Side-chain substitutions in a minibinder for an Aspergillus protein

The target is a fungal-type protein kinase domain-containing protein from Aspergillus.

Target sequence: MTSQPLSVFFRHVTLFSALTAIKPDSTVSPVSIFWTNACIAFFPLFSGFKVAGNEVVWGDDKLPDCIVLQIAMLDPSSGPRGNDTVPSEKLVFVVQCRISQKDTPSEWESAEGQLLDHCLGHIRGITRTFAATAIGTKVRFWRYNKPELTPLFANDKTYHLLDGSDSCEVEQCLNYIRENGWNWVQYGTRRP

Starting binder sequence: SGYTNAEALRIGLDLFRAGENAEALRLLTQGLSGHSREEREIFLSHVRVVIARNRREARAARQ

Structure prediction before any mutation:
Amino acid sequence: MTSQPLSVFFRHVTLFSALTAIKPDSTVSPVSIFWTNACIAFFPLFSGFKVAGNEVVWGDDKLPDCIVLQIAMLDPSSGPRGNDTVPSEKLVFVVQCRISQKDTPSEWESAEGQLLDHCLGHIRGITRTFAATAIGTKVRFWRYNKPELTPLFANDKTYHLLDGSDSCEVEQCLNYIRENGWNWVQYGTRRP
Amino acid sequence: SGYTNAEALRIGLDLFRAGENAEALRLLTQGLSGHSREEREIFLSHVRVVIARNRREARAARQ
Repeated sequence: MTSQPLSVFFRHVTLFSALTAIKPDSTVSPVSIFWTNACIAFFPLFSGFKVAGNEVVWGDDKLPDCIVLQIAMLDPSSGPRGNDTVPSEKLVFVVQCRISQKDTPSEWESAEGQLLDHCLGHIRGITRTFAATAIGTKVRFWRYNKPELTPLFANDKTYHLLDGSDSCEVEQCLNYIRENGWNWVQYGTRRP
Repeated sequence: SGYTNAEALRIGLDLFRAGENAEALRLLTQGLSGHSREEREIFLSHVRVVIARNRREARAARQ
């Protein structure tokens, strides 16, 4: 009998409480609350990350029950230099949150298209970022490389956070994005 | 029941979210039977905390 360790989404009471508050008839708020707290946990301030919500800015996207989270990272090569310039930041991860009622194949396709349109038109000056589409308790992960989205990994999977195995894979995806976000945005797949 | 451990975990979580606490705890206990005792106790303690909080909130709303 082999057991997989439980993910942080099951082991941390605050994340578990936020996750299980997402119900089939919920508004988008519980989904965005869960992802805000998950992103704070995986992208900590003391490692140079900032988490922000941009829900109101997205009223033009024709999906009013949609909230977008943006995770920025401070340039890790910024050292103490005794100058007064602000260190640069890059957007390394974008999470599109949508209500559980949109968990259908056509709505997943629509969400992907909307996320792509957002990256192309609404996020100033980016050519690459990591992204996620979160619908209810399910999530897909993407690489944005202008002009397209491609799956983060070859498995191209929709993860269900209430599934124990899938929740571990989501944890691994978020860890990967934390560790590789700057390099992906700056250099793409691999720096020389 | 006739569920695999993975099915019991998923159905137990669905029942928990629907407020069917006793049946949820029974299925969650089955679904965690393949995990270490420490992991089972941590997870089930979180489920019980959420159940207790929900009951307190329901009582307060009626008063």

All structures here are computer models, and every effect on binding is predicted from them rather than measured.

1. What does tyrosine in place of His46 do? In the starting design, the first baseline, this histidine on the binder's third helix hydrogen-bonds to the backbone of target Phe10 and Arg11 and rests against Arg11, His12 and Val13.

Result: The variant is less likely to bind, by the model, which finds no reliable placement for it. The longer ring may not fit so near the target's backbone.

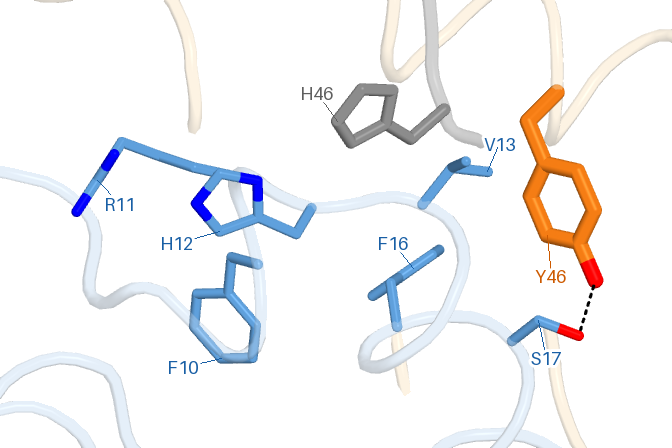
Tyrosine in place of His46 beside target Phe10, Arg11, His12 and Val13, with the old side chain gray, the new one orange and target residues blue. Only one of the repeated predictions is pictured each time, with dashes for its possible hydrogen bonds; only those that persist from model to model count as bonds in the text.

2. How does lysine in place of Leu13 fare? This leucine, on the binder's first helix, touches target Phe10, Phe16 and Leu162.

Result: The design ranks worse, and its bound position is uncertain. Burying a charge among these nonpolar side chains is probably costly.

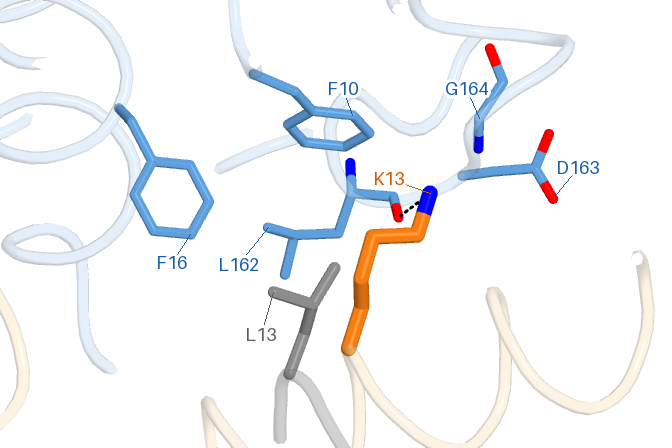
Lysine in place of Leu13, near target Phe10, Phe16 and Leu162.

3. What follows from asparagine in place of Arg17? The arginine reaches from the first helix to target Thr20 and Leu162 and hydrogen-bonds to the backbone of Ile22.

Result: Predicted binding is about the same, so the baseline stays. Asn17 only grazes target Leu162, and binder Arg10 and Leu13 lose target His160 and Leu162, respectively. New hydrogen bonds from binder Arg53 to target Ser17 and Thr20 may compensate.

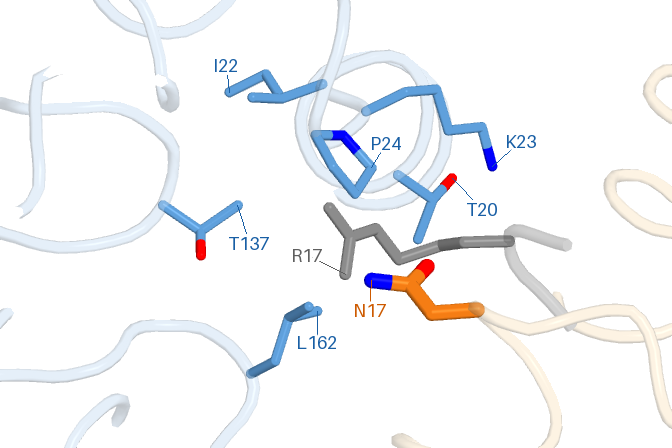
Asparagine in place of Arg17, near target Thr20, Ile22 and Leu162.

4. What about tryptophan in place of the binder's Phe16? This first-helix ring lies against the target's own Phe16 and Thr20.

Result: This is a poorer predicted binder, with no dependable model of the complex. The double ring may be too bulky to sit against the target helix.

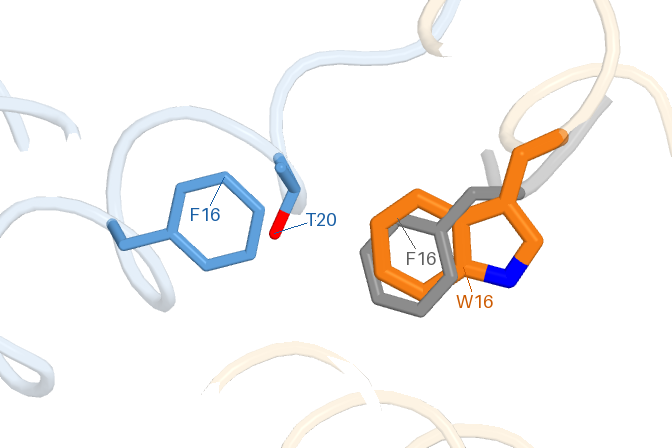
Tryptophan in place of binder Phe16, facing target Phe16 and Thr20.

5. How does lysine in place of His35 compare? The histidine sits in the loop before the binder's third helix, touching target Ser3 and Leu6.

Result: The ranking hardly moves, and histidine stays. Lys35 still meets target Leu6 and exchanges the Ser3 contact for a hydrogen bond to the backbone of Gln4, apparently an even trade.

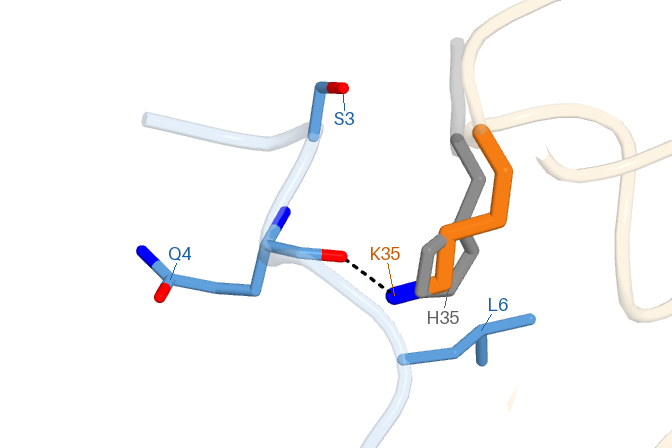
Lysine in place of His35, beside target Ser3, Gln4 and Leu6.

6. What happens with alanine in place of Arg17? The arginine contacts target Thr20, Leu162 and the backbone of Ile22.

Result: The design ranks about level with the baseline and is not kept. Ala17 makes no lasting contact, and binder Arg10 and Leu13 lose target His160 and Phe16, respectively. As in round 3, binder Arg53 adds hydrogen bonds to target Ser17 and Thr20, perhaps offsetting the losses.

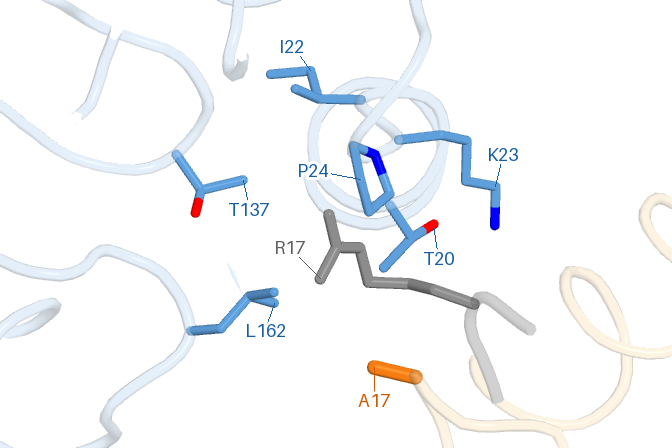
Alanine in place of Arg17, near target Thr20, Ile22 and Leu162.

7. What does asparagine in place of His46 do? The histidine bonds to the backbone of target Phe10 and Arg11 while lying against Arg11, His12 and Val13.

Result: The design is predicted to bind far more tightly and becomes the baseline. Asn46 keeps those hydrogen bonds and now nestles against target Val13 and Phe16. Its compact amide probably satisfies the backbone with less crowding than a ring causes.

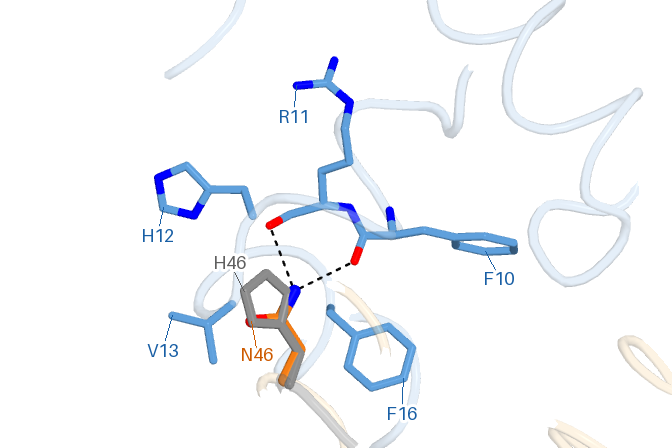
Asparagine in place of His46, among target Phe10, Arg11, Val13 and Phe16.

8. How does isoleucine in place of Glu39 fare? Early in the third helix, this glutamate touches target Pro5 and Leu6 and hydrogen-bonds to the latter's backbone.

Result: Weaker binding is predicted. Ile39 still touches target Leu6, though binder Leu32 no longer does. The likely cost is the hydrogen bond, which a hydrocarbon side chain cannot make.

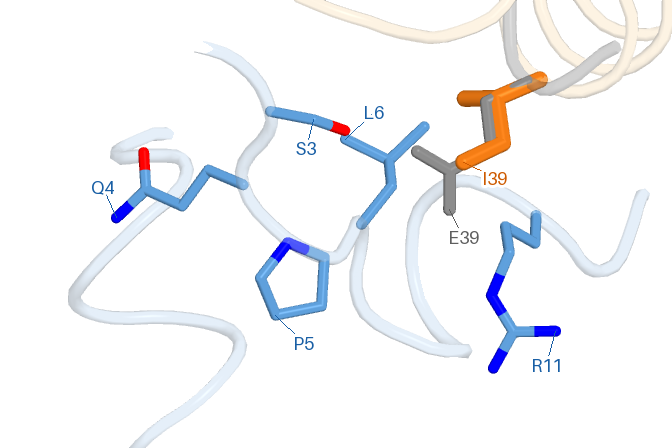
Isoleucine in place of Glu39, near target Pro5, Leu6 and Arg11.

9. What about phenylalanine in place of Leu13? The leucine occupies the patch formed by target Phe10, Phe16 and Leu162.

Result: The model finds binding about as likely as before, and leucine stays. Phe13 keeps those partners and adds target Thr20, while binder Arg17 loses that threonine and binder Phe43 loses target Leu6. The patch seems to tolerate a larger nonpolar group without net benefit.

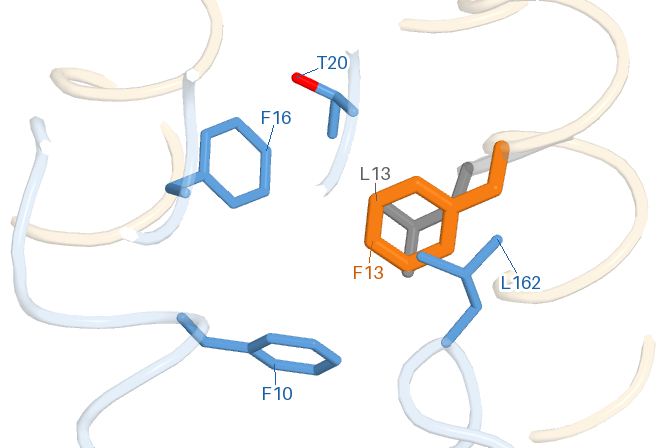
Phenylalanine in place of Leu13, among target Phe10, Phe16, Thr20 and Leu162.

10. What follows from isoleucine in place of Phe43? This ring on the third helix meets target Leu6, Phe10 and Phe16.

Result: The variant ranks worse. Ile43 reaches the same residues, but binder Leu13 leaves its whole patch, while binder Ala6 and Leu9 pick up contacts around target Leu162. The smaller, branched side chain may let the binder settle at a less favorable angle.

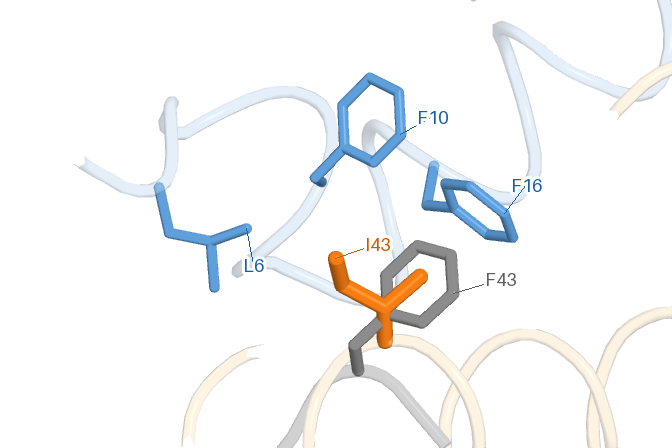
Isoleucine in place of Phe43, against target Leu6, Phe10 and Phe16.

11. How does leucine in place of Asn46 compare? The asparagine bonds to the backbone of target Phe10 and Arg11 and touches Val13 and Phe16.

Result: It is a poorer predicted binder. Leu46 lies against target Arg11, His12 and Val13 without the hydrogen bonds, and binder His35, Glu39 and Ile42 also lose contacts. Since leucine and asparagine are broadly similar in size, polarity appears to matter here as well as compactness.

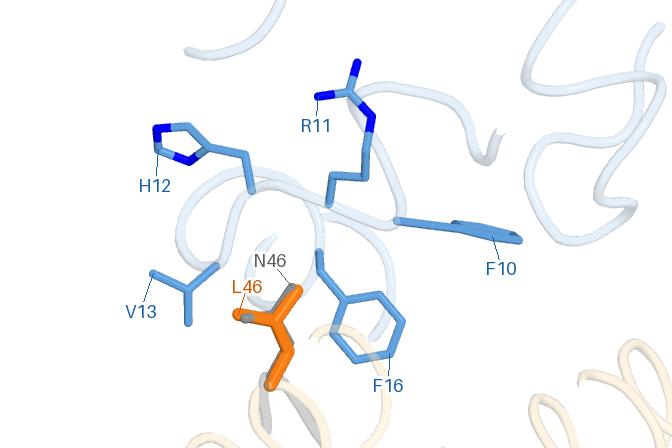
Leucine in place of Asn46, beside target Phe10, Arg11, His12 and Val13.

12. What happens with glycine in place of Glu39? The glutamate rests on target Pro5 and Leu6 and bonds to the Leu6 backbone.

Result: The design is predicted to bind far more weakly. Gly39 only brushes target Leu6. Glycine gives up the hydrogen bond, as isoleucine does, but also loses most of the packing and tends to destabilize helices, which may explain the large drop.

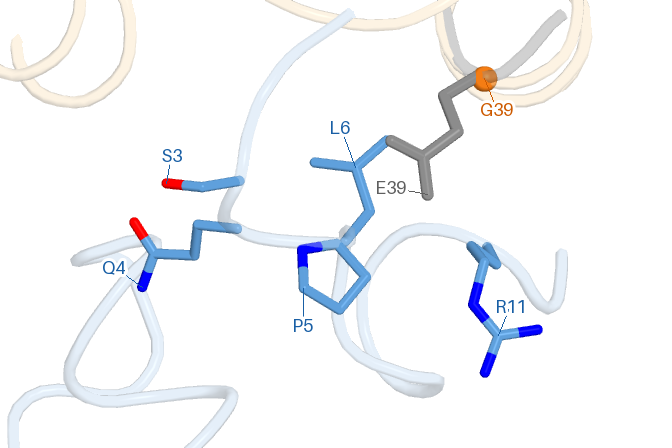
Glycine in place of Glu39, near target Pro5, Leu6 and Arg11.

13. What does valine in place of Leu9 do? In the baseline, this first-helix leucine leans on target Phe10.

Result: By the model, binding is less likely. Val9 makes only glancing contact with target Phe10 and Leu162, and binder Leu32 loses target Leu6. Valine is probably too short to fill the space.

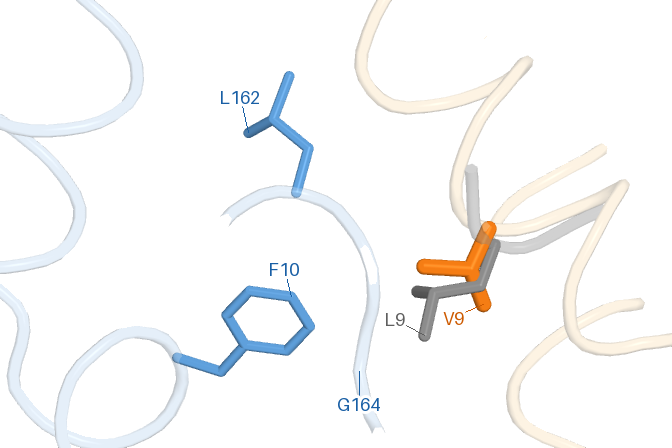
Valine in place of Leu9, near target Phe10, Leu162 and Gly164.

14. How does isoleucine in place of Arg17 fare? The arginine still lies along target Thr20 and Leu162 and bonds to the Ile22 backbone.

Result: The design ranks better, and Ile17 joins Asn46 in the baseline. The hydrogen bond goes, but Ile17 contacts target Thr20, Lys23 and Leu162, and binder Glu39 gains a salt bridge to target Arg11. The site seems to reward a nonpolar side chain large enough to pack, which neither asparagine nor alanine provides.

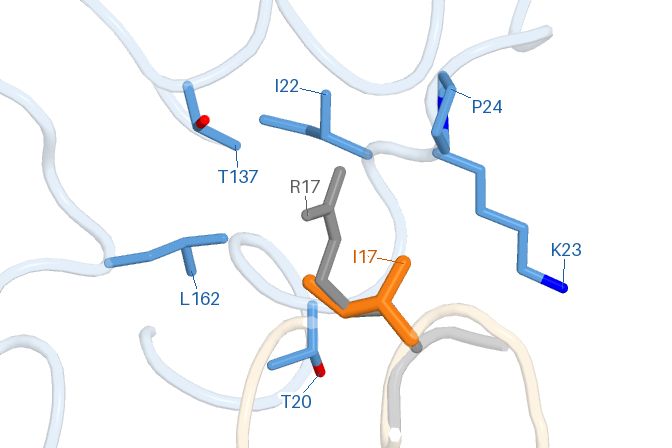
Isoleucine in place of Arg17, near target Thr20, Lys23 and Leu162.

15. What about leucine in place of the binder's Phe16? The ring touches target Phe16 and Thr20.

Result: Tighter binding is predicted, and the substitution is carried forward. Leu16 touches only target Phe16. Target Thr20 now hydrogen-bonds with binder Arg53 and meets binder Val50, which leaves target Ser17. A smaller side chain may give the binder's third helix room to approach.

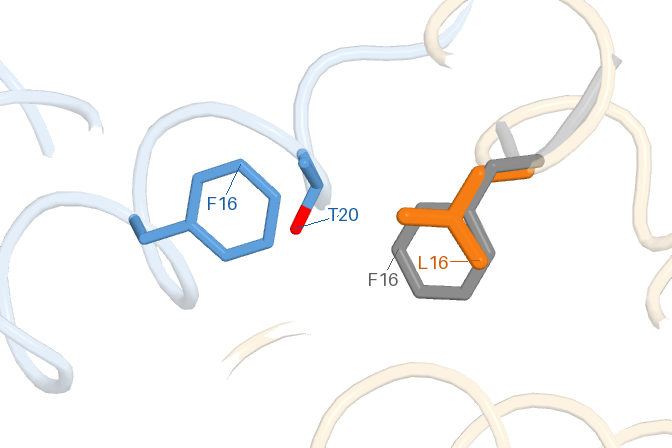
Leucine in place of binder Phe16, facing target Phe16 and Thr20.

16. What follows from tyrosine in place of His35? The loop histidine contacts target Ser3 and Leu6.

Result: The rank is essentially unchanged, and the baseline stands. Tyr35 touches only target Leu6, which binder Leu32 releases. Together with round 5, this suggests a tolerant position.

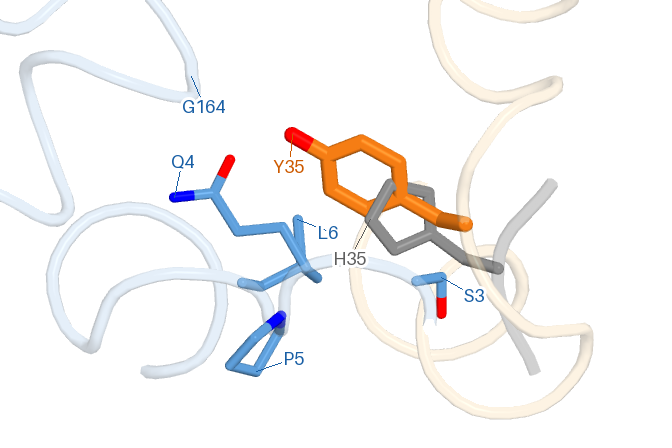
Tyrosine in place of His35, beside target Ser3, Gln4, Pro5 and Leu6.

17. How does tyrosine in place of Leu16 compare? The leucine rests against target Phe16.

Result: This is a far poorer predicted binder. Tyr16 finds no stable partner, binder Arg10 loses target His160 and Leu162, and binder Leu13 loses target Phe10. Binder Asn5 and Ala6 instead meet the target loop around Leu162. A bulky ring with a polar tip probably displaces the first helix, in keeping with tryptophan's outcome in round 4.

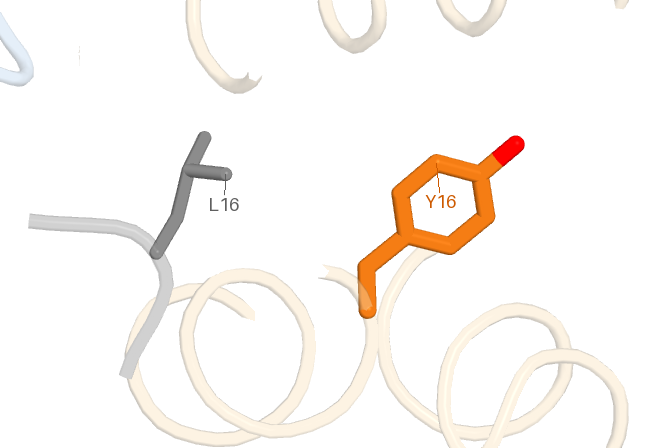
Tyrosine in place of Leu16, with the old binder laid onto the new pose.

18. What happens with glycine in place of Val50? This third-helix valine touches target Phe16 and Thr20.

Result: Predicted binding stays about the same, and valine is retained. Gly50 has no consistent contact with the target, and the contacts do not explain why that costs so little.

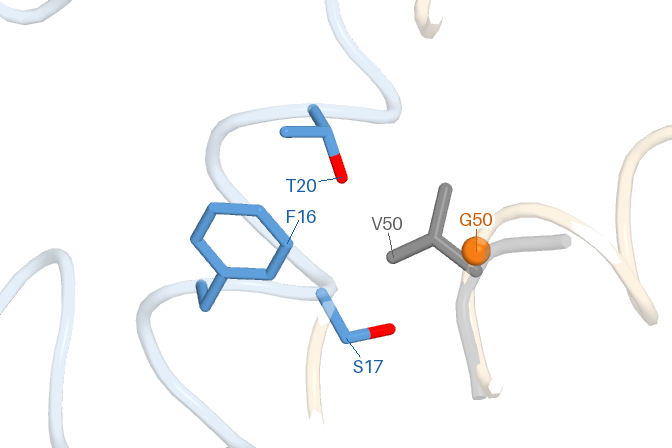
Glycine in place of Val50, near target Phe16, Ser17 and Thr20.

The best design has leucine in place of Phe16, isoleucine in place of Arg17 and asparagine in place of His46. It ranks far better than the start, and its interface is modelled with confidence.

Final binder sequence: SGYTNAEALRIGLDLLIAGENAEALRLLTQGLSGHSREEREIFLSNVRVVIARNRREARAARQ

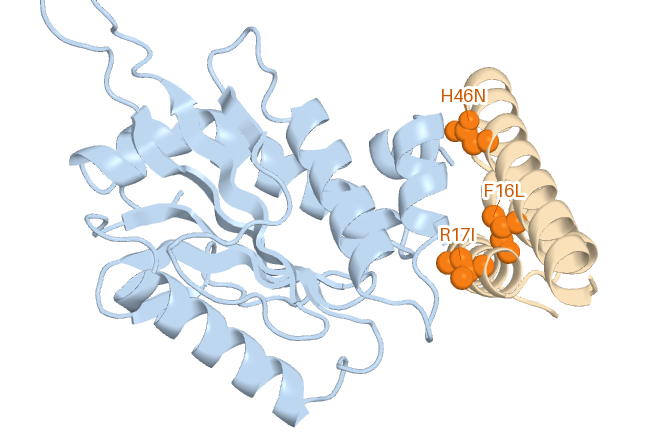
The whole final complex, with the target pale blue, the binder pale orange and the side chains that differ from the start as orange spheres.

The predictions favor a nonpolar core over target Leu6, Phe10, Phe16 and Leu162. In the binder, that means leucine at position 9, leucine or phenylalanine at 13 and phenylalanine at 43, flanked by medium-sized aliphatic side chains, leucine at 16 and isoleucine at 17. They also favor polar groups that hydrogen-bond to the target's backbone: binder Asn46 to target Phe10 and Arg11, and binder Glu39 to target Leu6. Binder Arg10 and Arg53 add modelled hydrogen bonds but are untested, while positions 35 and 50 tolerate the substitutions tried.

By the model, a binder should avoid lysine at 13, large aromatic rings at 16, smaller branched side chains at 9 and 43, rings or a purely nonpolar side chain at 46, and loss of the hydrogen bond at 39, above all through glycine.